Researcher: The target is a PRC-barrel domain-containing protein from Pseudonocardiales: MLFSEARRRDVVSTDTATRVARVDGFVVAAGPARVVLLRLGKVAGEGSLLSWEDLEGFGPDAATIADVSVIRTPHDEMEKRADSRELEIMGKRVITERGDELGNITDVDFDLDTGAVTTFLTRKEAIAADRLIGHGRYAVVVST

The starting binder is an antibody Fv: VH: QITLKESGPTLVKPTQTLTLTCTFSGFSLATDIMGASWIRQPPGKALEWLASIGAFNVKDYNPSLKSRLTVTKDTSKNQVVLTMTNMDPVDTATYYCARSAGGILKYWGQGTLVTVSS VL: DIQMTQSPSSLSTSVGDRVTITCRASQDILDYLAWYQQKPGKAPKLLIYDAKFLQSGVASRFSGSGSGTDFTFTISSLQPEDVATYFCQQLESDLATFGQGTKLEIK

Where do they meet?

Modeller: All structures and binding outcomes here are computational predictions, not experimental measurements. Numbering runs sequentially along each chain, and binder residues are marked heavy or light.

The site is rich in arginine. The light chain faces target R7, R8, R22 and R85, plus a patch around M90. The heavy chain meets target E5, R8, V12, R19 and the P60–D61 loop. The best design so far, initially this one, serves as the template.

Researcher: What do heavy V58I and heavy I104L do together?

Modeller: The calculation strongly favors them, and both enter the template. In CDR-H2, heavy V58 only grazes target R19, whereas the larger isoleucine rests against T18 and R19. In CDR-H3, heavy L104 has less contact with target R8 than isoleucine does. The added packing may explain the gain, but neither edit is isolated.

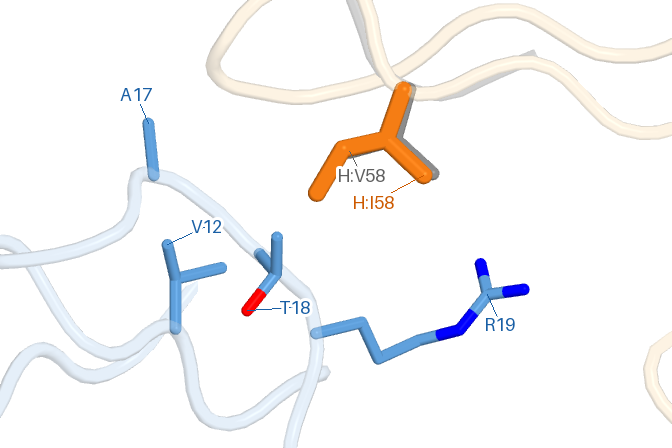
Heavy V58I beside target T18 and R19, with the old side chain gray, the new one orange and target residues blue. In every panel, a dashed line is a polar contact in that particular model; some don't hold up in repeat predictions, and the text doesn't count them.

Researcher: And light Y32R?

Modeller: It is strongly disfavored. This CDR-L1 tyrosine lies against target R7, R8, R22 and D24, hydrogen-bonding to D24. The variant has no reliable predicted placement, though another positive charge among three arginines plausibly causes repulsion.

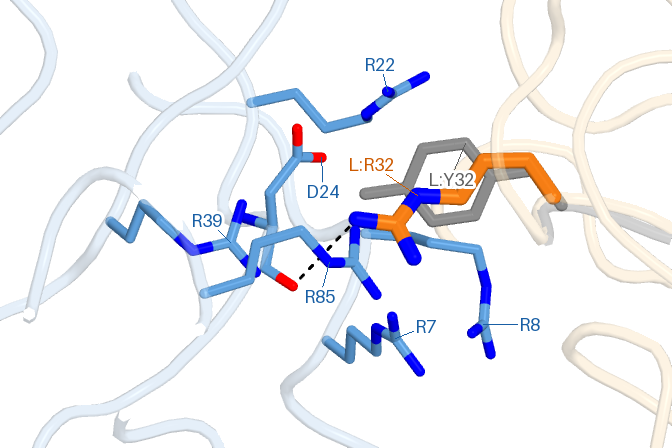
Light Y32R among target R7, R8, R22 and D24.

Researcher: How does light F53L fare?

Modeller: The calculation disfavors it. The CDR-L2 phenylalanine covers target M90, G91 and T106, while leucine only brushes M90 and T106. Light Y49 gains a hydrogen bond to target S4, apparently too little to replace the broad ring's packing.

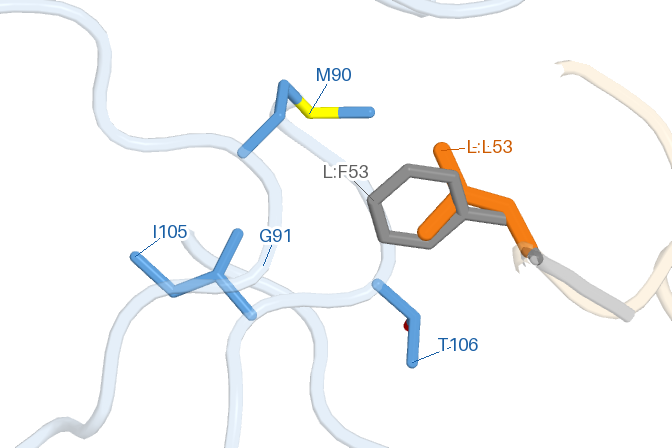
Light F53L beside target M90, G91 and T106.

Researcher: What about heavy A101N with light Y32D?

Modeller: That design is heavily disfavored, so neither edit is kept. Heavy A101, in CDR-H3, hardly reaches target R8 and R9; asparagine leans on R8 and hydrogen-bonds to the target E5 backbone. Light D32 trades the tyrosine's contacts for salt bridges to target R7, R8 and R22, but sits near the likewise negative D24.

Elsewhere, light L91 gains a backbone hydrogen bond to target R22, light Y49 loses its bonds to target T106 and D107, and light F53 leaves T106. This design alone cannot apportion the blame.

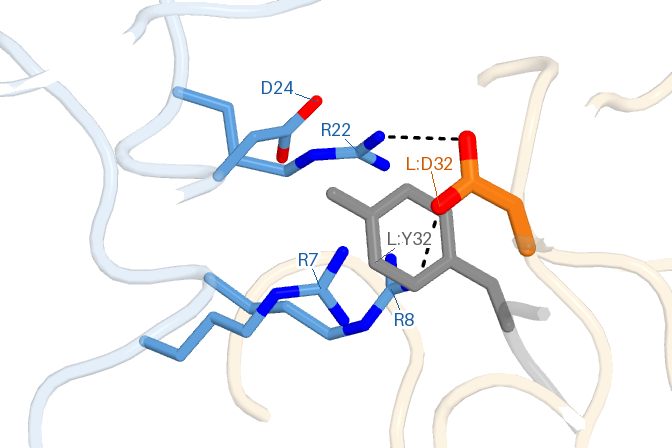
Light Y32D among target R7, R8, R22 and D24.

Researcher: And light D31N with light D50P?

Modeller: The pair is strongly disfavored. In the template, light D31 in CDR-L1 forms salt bridges with target R7 and R85, and light D50 in CDR-L2 with R7 and R8. The new contacts are uncertain. Removing two negative charges probably hurts, and proline may also strain the loop.

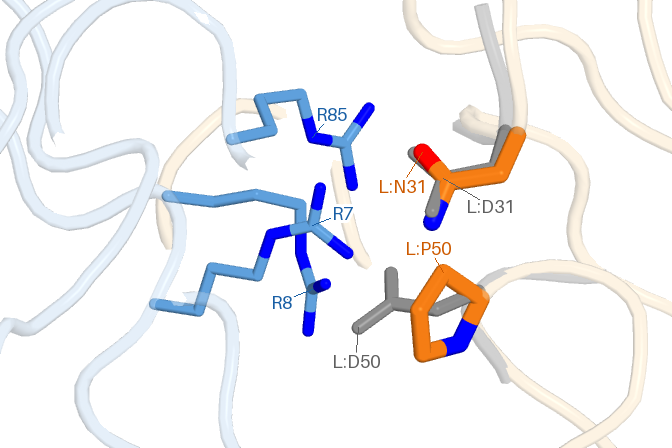
Light D31N and D50P, laid onto the earlier design's pose, near target R7, R8 and R85.

Researcher: What does heavy A101N do alone?

Modeller: It is favored by the calculation and joins the template. Alanine's marginal contacts give way to hydrogen bonds, one to the target E5 backbone and a backbone-mediated one with R8. Light Y32 gains a hydrogen bond to target R22, and light D94 a salt bridge to target K42. Against that, light Y49 again loses its bonds to target T106 and D107, and light L91 its packing against target R8. The result points to light Y32D as the liability in the earlier pairing.

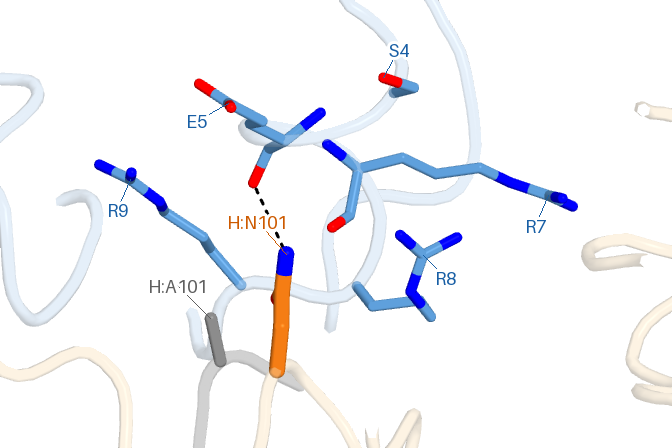
Heavy A101N beside target E5, R8 and R9.

Researcher: How about light Y32E?

Modeller: The calculation disfavors it by a wide margin. The template's tyrosine now hydrogen-bonds to target R7, R22 and D24 as well as packing there. Glutamate cannot be placed with confidence, but it lacks the ring and may repel target D24.

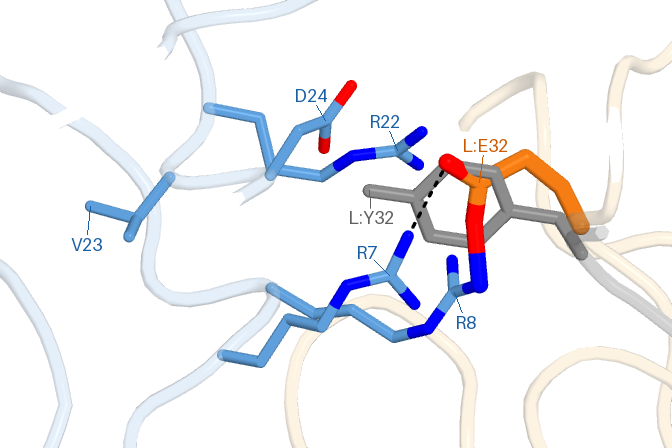
Light Y32E among target R7, R8, R22 and D24.

Researcher: And light D50E?

Modeller: It is strongly disfavored, despite keeping the charge. Glutamate retains the packing and salt bridge with target R7 but loses the bridge to R8, while light Y32 loses its bond to target R22. Gains elsewhere do not compensate: heavy M34 meets target P60, heavy N101 bonds to target R9, and light L91 meets target R8. Aspartate's shorter reach seems to suit engaging both arginines.

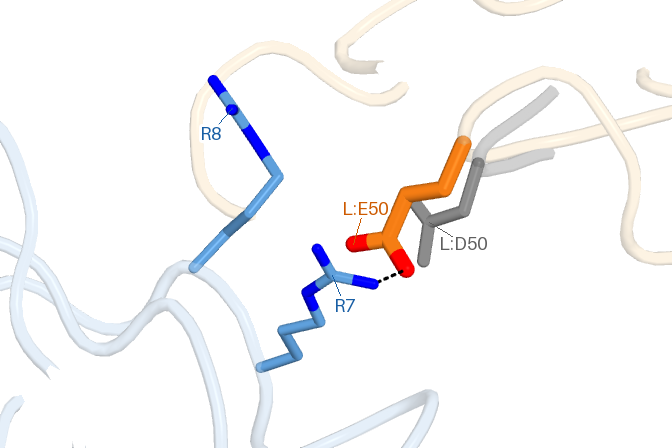
Light D50E beside target R7 and R8.

Researcher: What happens with light D31W?

Modeller: The calculation heavily disfavors it. Tryptophan cannot make aspartate's salt bridges to target R7 and R85. Without a dependable structure, either bulk or lost charge could be responsible.

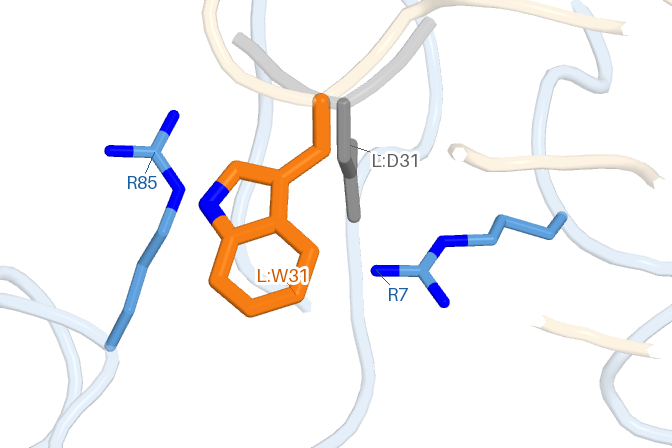
Light D31W beside target R7 and R85.

Researcher: And light D31Q?

Modeller: This too is strongly disfavored, and its placement is uncertain. Glutamine is polar and much smaller than tryptophan, so losing the charge that pairs with target R7 and R85 is the likelier shared cause.

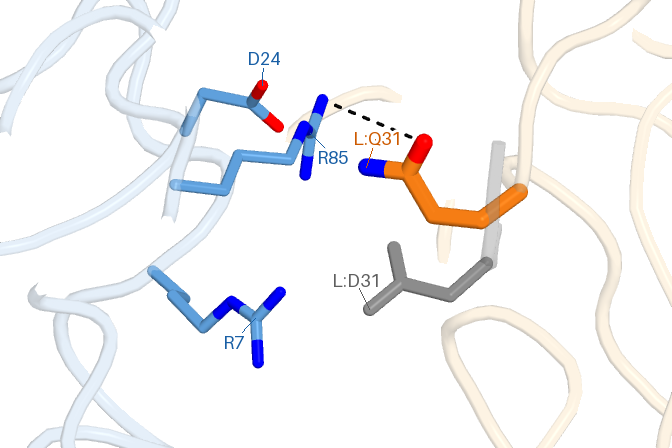
Light D31Q near target R7, D24 and R85.

Researcher: What of light L91W with light E92W?

Modeller: Together they are sharply disfavored. In CDR-L3, light L91 only skims target R8 and R22, while light E92 holds R22 through a salt bridge and a backbone hydrogen bond. No trustworthy arrangement emerges for the tryptophans. Crowding and lost charge are both plausible, and the edits cannot be separated.

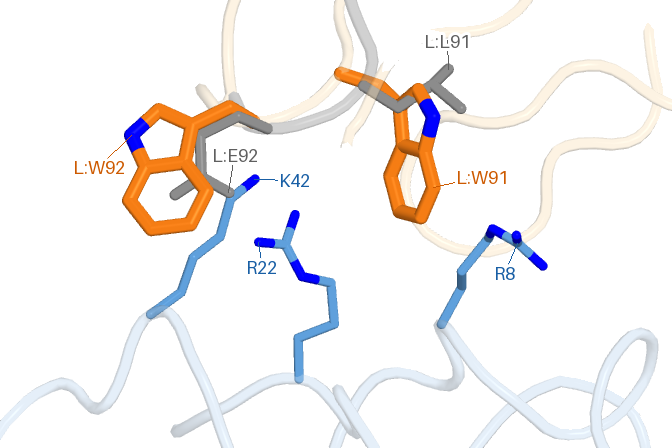
Light L91W and E92W near target R8, R22 and K42.

Researcher: And heavy M34P with light Y32D?

Modeller: The calculation strongly disfavors this design. Heavy M34 in CDR-H1 grazes target P60 and D61, and proline grazes only D61. Light D32 replaces the tyrosine's packing and hydrogen bonds with bridges to target R8 and R22, again close to D24. Light E92 loses its hold on target R22, and light F53 leaves target G91, although heavy G102, heavy K106 and light L91 gain contacts. The other tyrosine replacements make light Y32D the main suspect, without clearing the proline.

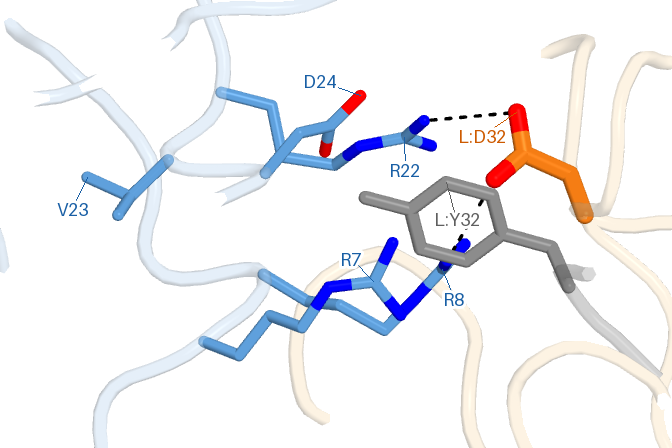
Light Y32D beside target R7, R8, R22 and D24.

Researcher: How do light D31Y and light L54I fare?

Modeller: They are disfavored by a large margin, leaving the template unchanged. Light L54 in CDR-L2 has only glancing contact with target R123, whereas light D31 bridges target R7 and R85. The new geometry is unreliable, but losing those bridges would fit the other light D31 edits.

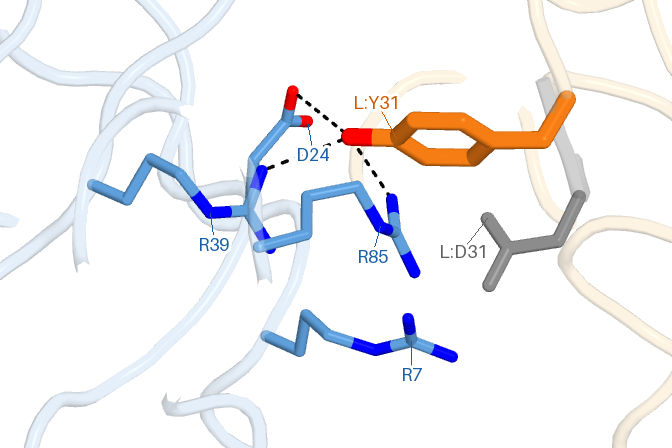
Light D31Y near target R7, D24, R39 and R85.

Researcher: What about heavy I33G?

Modeller: The calculation favors it, and it enters the template. Isoleucine and glycine alike make only faint contact with target P60 and D61 from CDR-H1, so the contacts do not explain the gain.

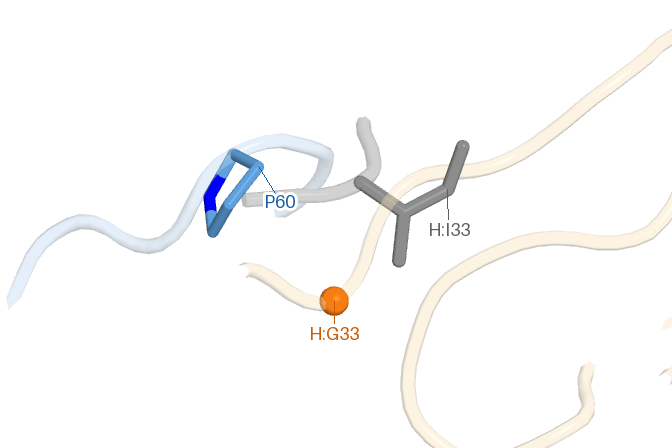
Heavy I33G near target P60, with the old binder laid onto the new pose.

Researcher: Which design is best overall?

Modeller: The one carrying heavy I33G, V58I, A101N and I104L. It is strongly favored over the start, with a confidently predicted interface and an unchanged light chain.

Its sequence is: VH: QITLKESGPTLVKPTQTLTLTCTFSGFSLATDGMGASWIRQPPGKALEWLASIGAFNIKDYNPSLKSRLTVTKDTSKNQVVLTMTNMDPVDTATYYCARSNGGLLKYWGQGTLVTVSS VL: DIQMTQSPSSLSTSVGDRVTITCRASQDILDYLAWYQQKPGKAPKLLIYDAKFLQSGVASRFSGSGSGTDFTFTISSLQPEDVATYFCQQLESDLATFGQGTKLEIK

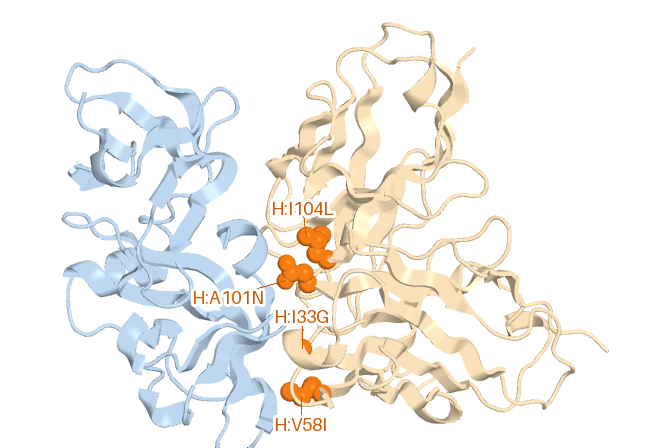
The whole final complex, with the target pale blue, the binder pale orange and side chains that differ from the start as orange spheres.

Researcher: What does this target want from a binder?

Modeller: The predictions favor acidic side chains facing its arginines, particularly aspartate at light 31 and light 50. Light E92, light D94 and heavy D60 add modelled salt bridges, though no edit isolates them. Aromatic rings are preferred at two places: light Y32, amid the target's arginines and D24, and light F53, over target M90 and G91.

On the heavy chain, the predictions favor asparagine at 101, reaching the target backbone, glycine at 33, and isoleucine at 58 together with leucine at 104. They argue against neutralizing light D31, lengthening light D50, swapping light F53 for leucine, or putting tryptophans at both light 91 and 92. They also disfavor either charge at light 32, even where it brings new salt bridges.